A glutamate projects from the middle of a helical surface on our target, the lactose-specific EIIA component of a phosphotransferase system from Enterococcaceae. The binder facing it is a nanobody of 114 residues. All structures and binding outcomes here come from computation, and none has been measured.

Target sequence: MSIEEISFNLISLGGESFSVMMEALDYSEKGDIKKQQELMNEAEKLMNKAHNFQTKLLTNEAQGNKNEINVLLIHAQDTLMNTILAATLIKKMCRMNERLLKLEGEE

Starting nanobody: QVQLVETGGGLVQPGGSLRLSCTASGFTSSLHTATWYRQAPGKQRELVAVIIILIGSINYTDSVRGRFTISRDNTKNMVYLQMNSLKPEDTAVYYCNVNHSDSWGQGTQVTVSS

The two are predicted to dock like this:
Amino acid sequence: MSIEEISFNLISLGGESFSVMMEALDYSEKGDIKKQQELMNEAEKLMNKAHNFQTKLLTNEAQGNKNEINVLLIHAQDTLMNTILAATLIKKMCRMNERLLKLEGEE
Amino acid sequence: QVQLVETGGGLVQPGGSLRLSCTASGFTSSLHTATWYRQAPGKQRELVAVIIILIGSINYTDSVRGRFTISRDNTKNMVYLQMNSLKPEDTAVYYCNVNHSDSWGQGTQVTVSS
Repeated sequence: MSIEEISFNLISLGGESFSVMMEALDYSEKGDIKKQQELMNEAEKLMNKAHNFQTKLLTNEAQGNKNEINVLLIHAQDTLMNTILAATLIKKMCRMNERLLKLEGEE
Repeated sequence: QVQLVETGGGLVQPGGSLRLSCTASGFTSSLHTATWYRQAPGKQRELVAVIIILIGSINYTDSVRGRFTISRDNTKNMVYLQMNSLKPEDTAVYYCNVNHSDSWGQGTQVTVSS
């Protein structure tokens, strides 16, 4: 599998995972916990698929093969890192929304 | 039950143009990504173009960059692939997908005669 193919898959899968998590956050704000959790699980599956492509890149370098660095590969790495950060932050935001909704209902 | 219908393929001479259309239905979440793939005889299906809607990211494989344009209609569940400066190596069945679904349409045949 070429560096171009790996990069393309990282961008598409990582980008979709990010977009799905943003939709999950929207449902969290509405109090729809089931839909929020369903979408977060979908985003995790997408991220796992993206991680498999990242692993191929790392394995290729460990075997002594030189990965050509280009703009597409750089974009793939920034997409993956941003998605990992987003997963951490959105999980915390969803927990905060659950607490807020509970406090509003206890009045 | 995602359903995908590709249209717009045909026979064209080298240097010609075609516009492919993809109608997507039956999905319950928002549209997050749209992709075009192609499969030449005896080869594996390959990614051609992707659009990630939330972040506005559009990416192409090197062999089509500058010749193909992926787009969508915001008011419809329609995805397009404008193909210009077609070459014989672009001959393939073209498939769309949305949200990396497990569903596939029948595809649309593009044939660039040499």

Numbering runs sequentially along each chain and follows no antibody scheme. That glutamate is the target's Glu16, initially contacted by the binder's Thr33 and His100. Nearby, the binder's CDR1 reaches target Ser19, Val20 and Glu23, while CDR2 covers a stretch from target Phe8 to Met22. Each round makes replacements in the incumbent, the best binder so far, beginning with the starting nanobody.

## Round 1

Problem: If you tried Thr28Tyr/His100Tyr, what would you expect for binding?

Solution: A large predicted decline. Thr28 in CDR1 only grazes target Lys35, whereas His100 in CDR3 hydrogen-bonds to target Glu16 and rests against Ser12 and Leu13. With both tyrosines, the binder cannot be placed reliably. Losing the better-connected histidine is the likelier cause, though the pair leaves this open.

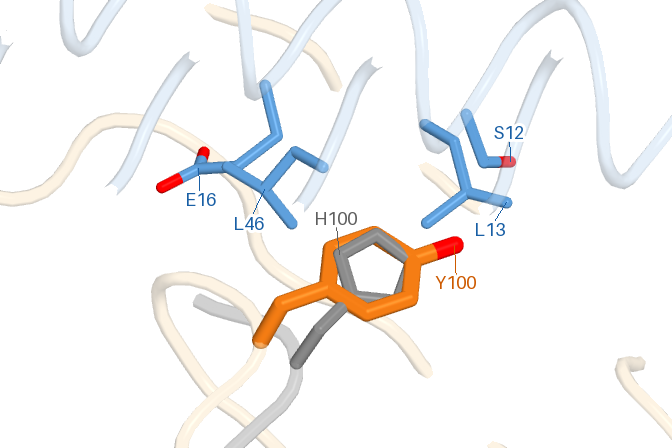
His100Tyr beside target Ser12, Leu13 and Glu16, with the old side chain gray, the new one orange and target residues blue. Here and below, any dashes link polar atoms that lie close in one sampled model; the text follows the consensus of the predictions, so the two can differ.

## Round 2

Problem: Is Thr33Ser/Asn99Ser predicted to be an improvement or a regression?

Solution: A severe regression. Thr33 in CDR1 hydrogen-bonds to target Glu16 and lies against it, and Asn99 in CDR3 brushes the same residue. The variant has no dependable modelled position. Two smaller side chains may leave the glutamate poorly covered.

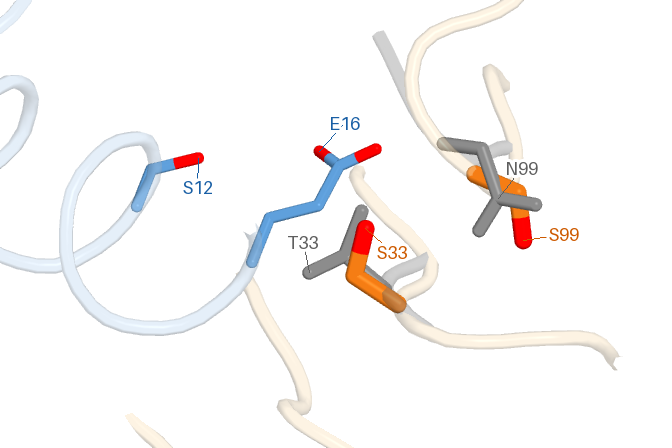
Thr33Ser/Asn99Ser near target Ser12 and Glu16.

## Round 3

Problem: Is the Ser30His/Ile52Met variant expected to bind more tightly than the incumbent?

Solution: No, less tightly. His30 keeps the backbone hydrogen bond to target Glu23 but trades serine's side-chain bond for simple contact. In CDR2, Met52 meets target Ile11 and Gly15 as isoleucine does. Either the lost bond or methionine's greater flexibility could be responsible.

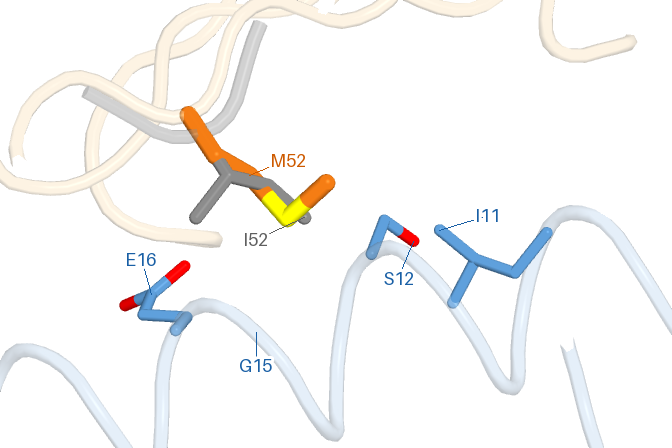
Ile52Met with target Ile11 and Gly15.

## Round 4

Problem: Does His32Arg/Thr33Val hurt predicted binding?

Solution: No, it helps, and this variant becomes the incumbent. In CDR1, His32 hydrogen-bonds to target Ser19 and Glu23. Arg32 instead forms salt bridges with target Glu16, Glu23 and Glu42, while still lying over Ser19 and Val20. Val33 gives up threonine's hydrogen bond and nestles against target Ser12 and Glu16. Elsewhere, the binder's Asn99 closes in on Glu16 and its His100 loses a backbone bond to that residue.

A long, positively charged side chain suits a cluster of acids, so arginine is the natural explanation, but valine may share the credit.

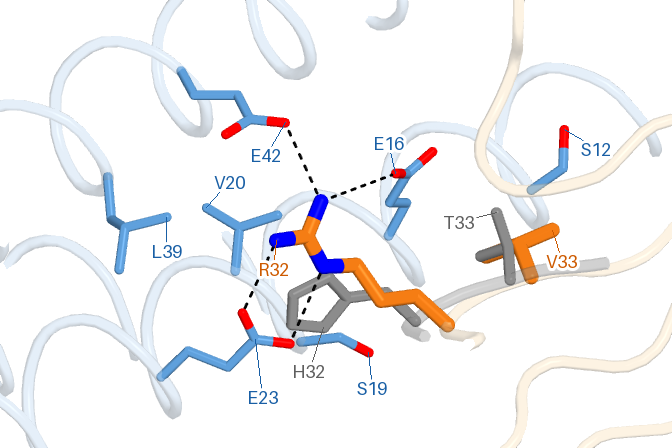
His32Arg/Thr33Val among target Ser12, Glu16, Ser19, Glu23 and Glu42.

## Round 5

Problem: Going by the prediction, would ordering Ile55Thr/Asn99Ser give you a better binder?

Solution: No, a worse one. Thr55 in CDR2 still touches target Phe18, but offers the ring less hydrophobic surface than isoleucine. Ser99 nearly loses the contact that asparagine makes with target Glu16. Both reductions could contribute.

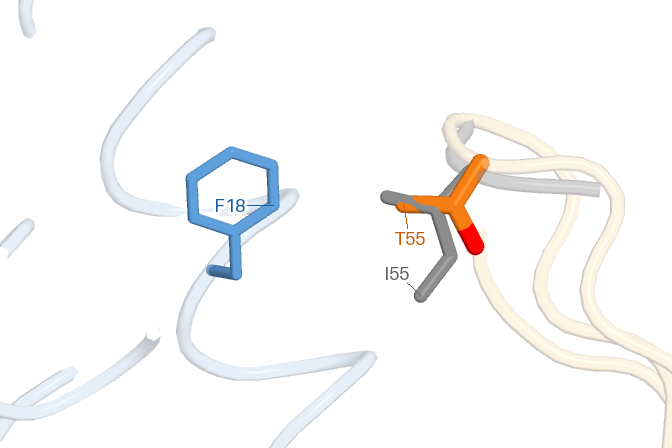
Ile55Thr next to target Phe18.

## Round 6

Problem: Does His100Asn leave modelled binding better or worse?

Solution: Neither; it looks about equal, and the incumbent stays. Asn100 preserves histidine's hydrogen bonds to target Ser12 and Glu16 and adds one to the Ser12 backbone, though it lies less closely against Glu16. The binder's Asn59 gains a bond to target His75 and leaves Phe8. An amide can apparently do the imidazole's polar job.

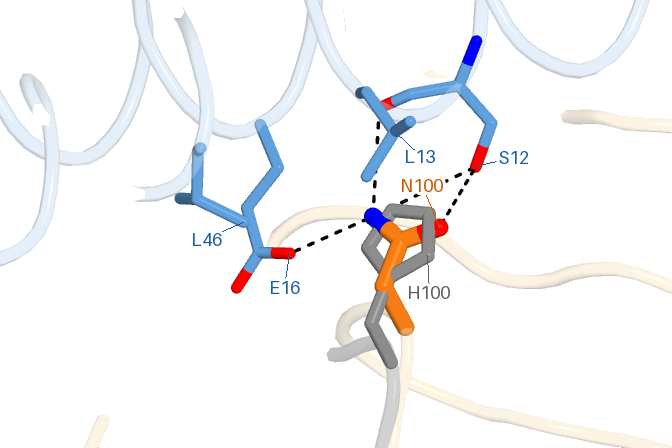
His100Asn facing target Ser12, Leu13 and Glu16.

## Round 7

Problem: What would you anticipate for binding with Val50Leu/Asn99Tyr?

Solution: A steep predicted decline. Val50 in CDR2 sits against target Phe8 and Ser12, and leucine shifts to Phe8 and Ile11. Tyr99 scarcely reaches target Glu16, and the binder's Ser30 loses its hydrogen bond to target Glu23. The extra bulk at either position may unsettle the fit.

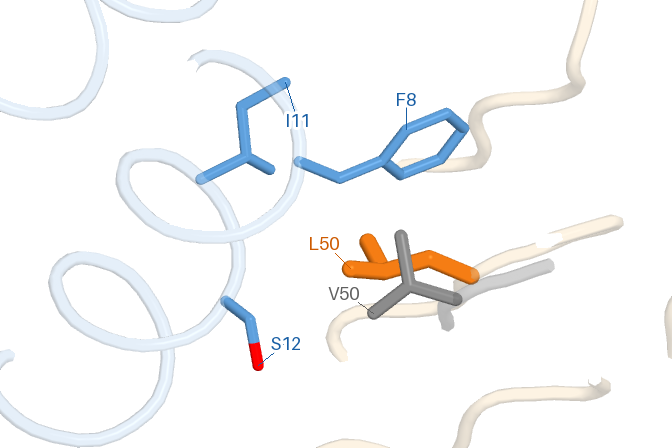
Val50Leu with target Phe8, Ile11 and Ser12.

## Round 8

Problem: In computed binding, is Ile53Val/His100Asn a step forward or back?

Solution: Neither; it performs on par and is not kept. Position 53 in CDR2 makes no lasting target contact with either side chain. Asn100 again bonds to target Ser12 and Glu16, so trimming the isoleucine appears to add nothing to round 6.

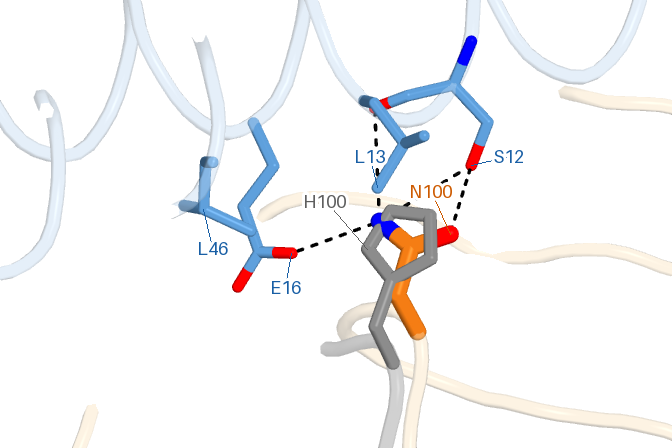
His100Asn alongside target Ser12, Leu13 and Glu16.

## Round 9

Problem: Should we expect Arg32Met/Val50Ile to bind more tightly than the incumbent?

Solution: No, far less tightly. No reliable binding arrangement emerges. Methionine is long but uncharged, so it cannot make arginine's salt bridges, and isoleucine adds bulk where valine meets target Phe8 and Ser12. The missing charge is a plausible cause, though it is not tested alone.

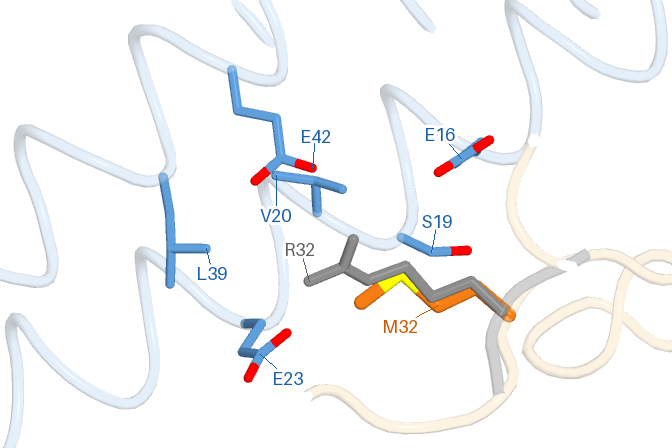
Arg32Met near target Glu16, Glu23 and Glu42.

## Round 10

Problem: Is Ile52Glu predicted to hurt binding?

Solution: Yes, badly. Glu52 touches target Ile11 and Gly15 just as isoleucine does, so the identity of its neighbors does not explain the loss. Their chemistry may: a carboxylate pressed against a hydrocarbon side chain and a glycine sheds water without gaining a charged partner.

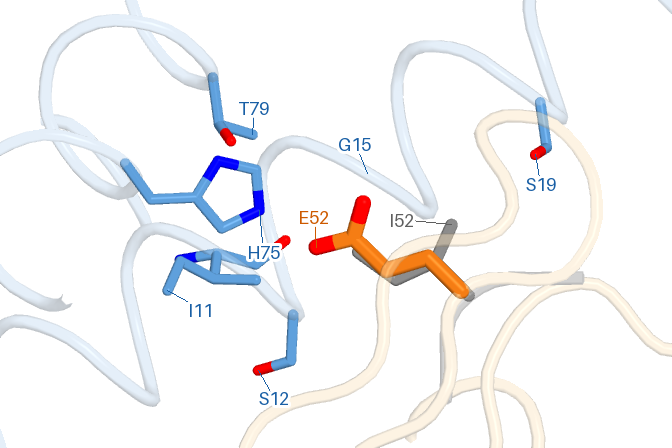
Ile52Glu beside target Ile11, Ser12 and Gly15.

## Round 11

Problem: Would Arg32Pro/Val50Leu be a better binder to order, according to the model?

Solution: No, a much worse one. Where it would sit on the target becomes uncertain. Proline cannot pair with the target's glutamates and constrains the CDR1 backbone, while leucine enlarges the side chain facing target Phe8. Either could do damage.

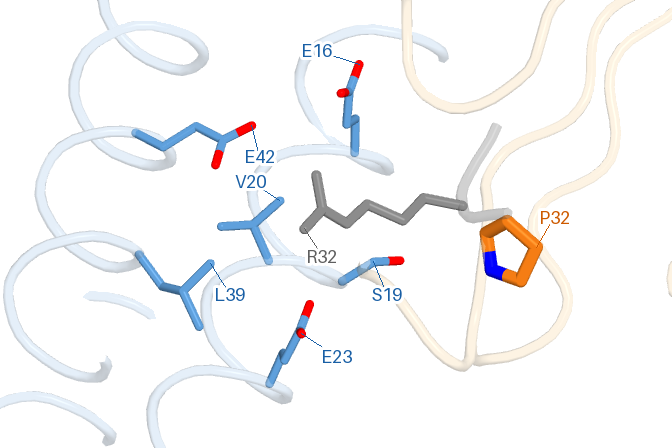
Arg32Pro with target Glu16, Ser19, Glu23 and Glu42.

## Round 12

Problem: Tell me whether Ser30Pro/Ile55Tyr leaves predicted binding better or worse.

Solution: Better, and this becomes the incumbent. Pro30 rests against target Glu23 in place of serine's hydrogen bond. Tyr55 takes over isoleucine's contact with target Phe18, and the binder's Ile52 slips away from target Ile11. Proline may stiffen CDR1 and tyrosine may offer a favorable aromatic pairing, but their effects cannot be separated. Evidently a design can do well without the serine's bond.

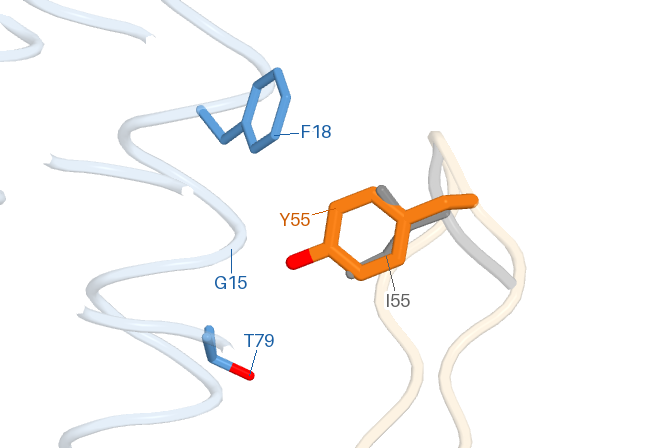
Ile55Tyr near target Gly15, Phe18 and Thr79.

## Round 13

Problem: If you tried His100Asn on this incumbent, what outcome would you anticipate?

Solution: Essentially no predicted change, so histidine stays. Asparagine retains the hydrogen bonds to target Ser12 and Glu16 and the contact with Leu13, while the binder's Ile52 regains target Ile11. The two side chains again seem interchangeable.

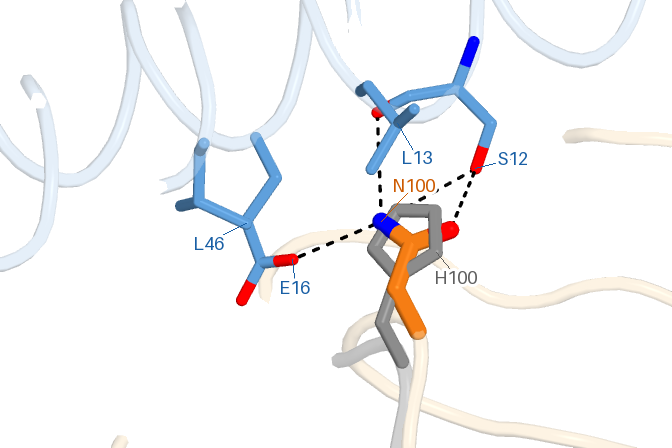
His100Asn among target Ser12, Leu13, Glu16 and Leu46.

## Round 14

Problem: Is Val50Leu/His100Tyr an improvement or a regression in modelled binding?

Solution: A regression. Leu50 again exchanges target Ser12 for Ile11. Tyr100 stays against target Leu13 and bonds to Asn9, but abandons histidine's bonds to Ser12 and Glu16. Those losses offer a likely reason, although leucine may also contribute.

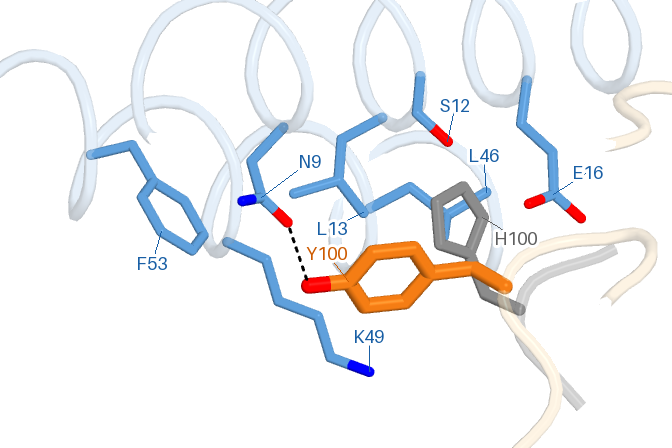
His100Tyr with target Asn9, Ser12, Leu13 and Glu16.

## Round 15

Problem: Does the His100Trp variant bind more tightly in the prediction?

Solution: No, much less tightly. Tryptophan spreads over target Asn9, Ser12 and Leu13 and keeps a hydrogen bond to Ser12, but loses Glu16 entirely. Since this replacement comes alone, it is good evidence that the position favors a compact polar group able to reach the glutamate.

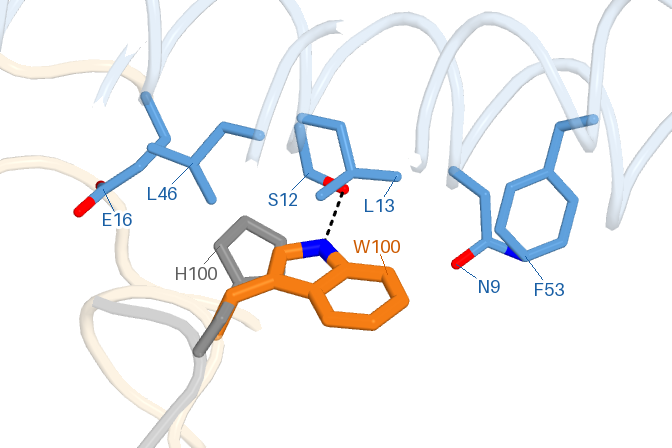
His100Trp with target Asn9, Ser12, Leu13 and Glu16.

## Round 16

Problem: Does Arg32Lys/Ser57Asn harm computed binding?

Solution: Yes, it does. Lys32 keeps the positive charge and the salt bridge to target Glu23, but loses the bridges to Glu16 and Glu42. In CDR2, Asn57 preserves serine's hydrogen bond to target His75 and adds close contact. Lysine is therefore the likelier culprit, since its amine spans neighboring acids less readily than arginine's broad guanidinium group.

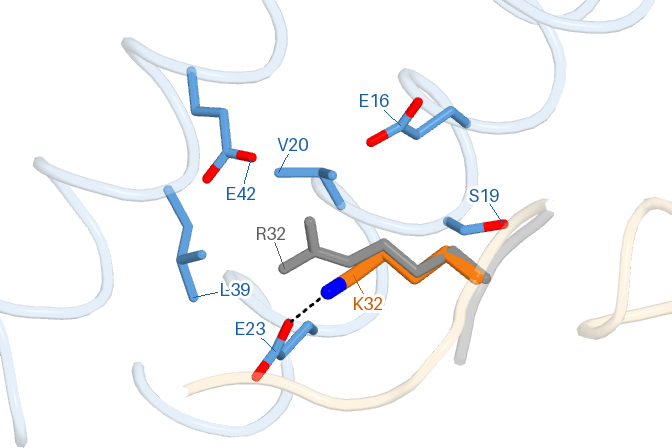
Arg32Lys among target Glu16, Glu23 and Glu42.

## Round 17

Problem: Would ordering Ser57Asp be expected to give you a better binder?

Solution: Yes, a better one, and it becomes the incumbent. Asp57 keeps the hydrogen bond to target His75 and also sits snugly against it. The gain belongs to this replacement alone. A carboxylate is a strong hydrogen-bond acceptor and may suit the histidine especially well if that ring carries some positive charge.

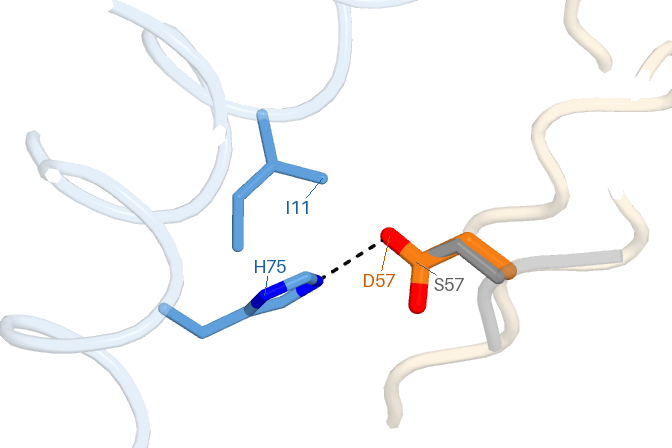
Ser57Asp beside target Ile11 and His75.

## Round 18

Problem: Is binding predicted to be better or worse with Arg32His/Val50Phe?

Solution: Worse. His32 returns to hydrogen bonds with target Ser19 and Glu23, giving up arginine's salt bridges. Phe50 touches target Ile11 as well as Phe8 and Ser12. The binder's Asn59 leaves target Leu72, and its Thr61 swaps close contact with target Glu4 for a hydrogen bond. Lost charge pairing, crowding by the ring, or both could explain the decline.

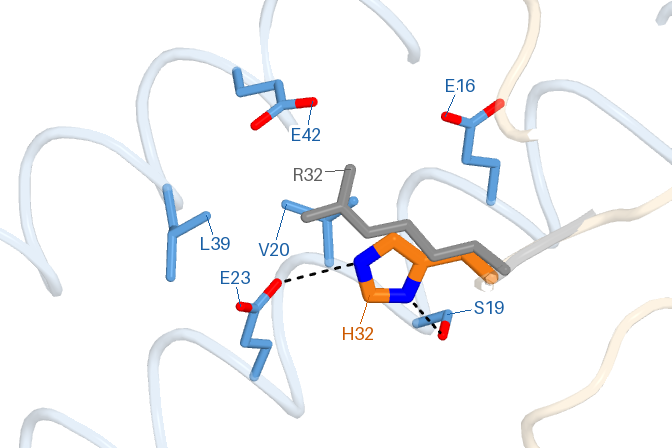
Arg32His facing target Glu16, Ser19, Glu23 and Glu42.

## Round 19

Problem: What would you expect for binding from Ile53Val alone?

Solution: Practically no predicted change, and the incumbent stands. Neither side chain engages the target steadily, so removing a methyl group here probably leaves the interface undisturbed.

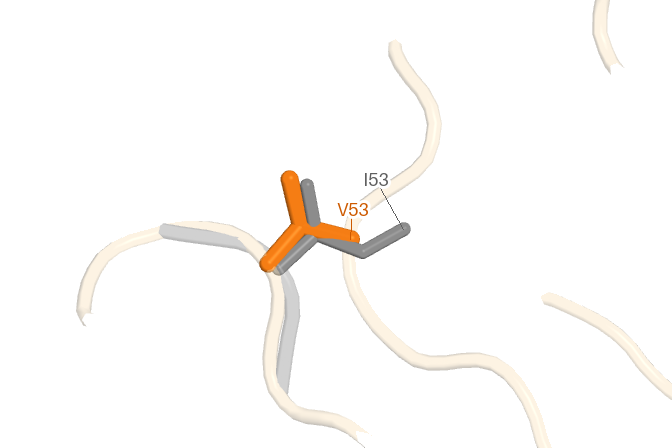
Ile53Val, with no target residue close enough to be drawn.

## What the target wants

The best design carries Ser30Pro/His32Arg/Thr33Val/Ile55Tyr/Ser57Asp, from rounds 4, 12 and 17. It is predicted to bind far better than the starting nanobody, with a confidently modelled interface.

Final nanobody: QVQLVETGGGLVQPGGSLRLSCTASGFTSPLRVATWYRQAPGKQRELVAVIIILYGDINYTDSVRGRFTISRDNTKNMVYLQMNSLKPEDTAVYYCNVNHSDSWGQGTQVTVSS

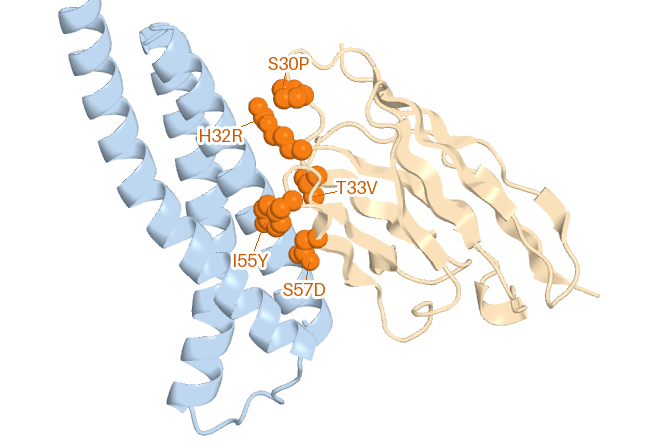
The final complex, with the target pale blue, the binder pale orange and the side chains that differ from the start shown as orange spheres.

The predictions favor a binder that matches both the acidic and the hydrophobic parts of this surface. For the target's Glu16, Glu23 and Glu42, they favor arginine at binder position 32, accompanied by Val33 and Pro30. Every variant that removes the arginine fares worse, though each carries a second replacement. At binder position 100, histidine or asparagine supplies compact hydrogen bonding to target Ser12 and Glu16, with the binder's Asn99 alongside.

In CDR2, the favored arrangement has a small Val50 against target Phe8, a nonpolar Ile52 over target Ile11 and Gly15, Tyr55 against target Phe18, and Asp57 bonded to target His75. Binder position 53 accepts isoleucine or valine. The binder's Leu47, Leu54, Asn59, Thr61 and Asp62 also make contact, but their preferences are untested.

The clearest things to avoid are glutamate at binder position 52 and tryptophan at 100. The predictions also discourage tyrosine at 100, larger side chains at 50, and serine or tyrosine at 99, although that evidence comes only from paired replacements.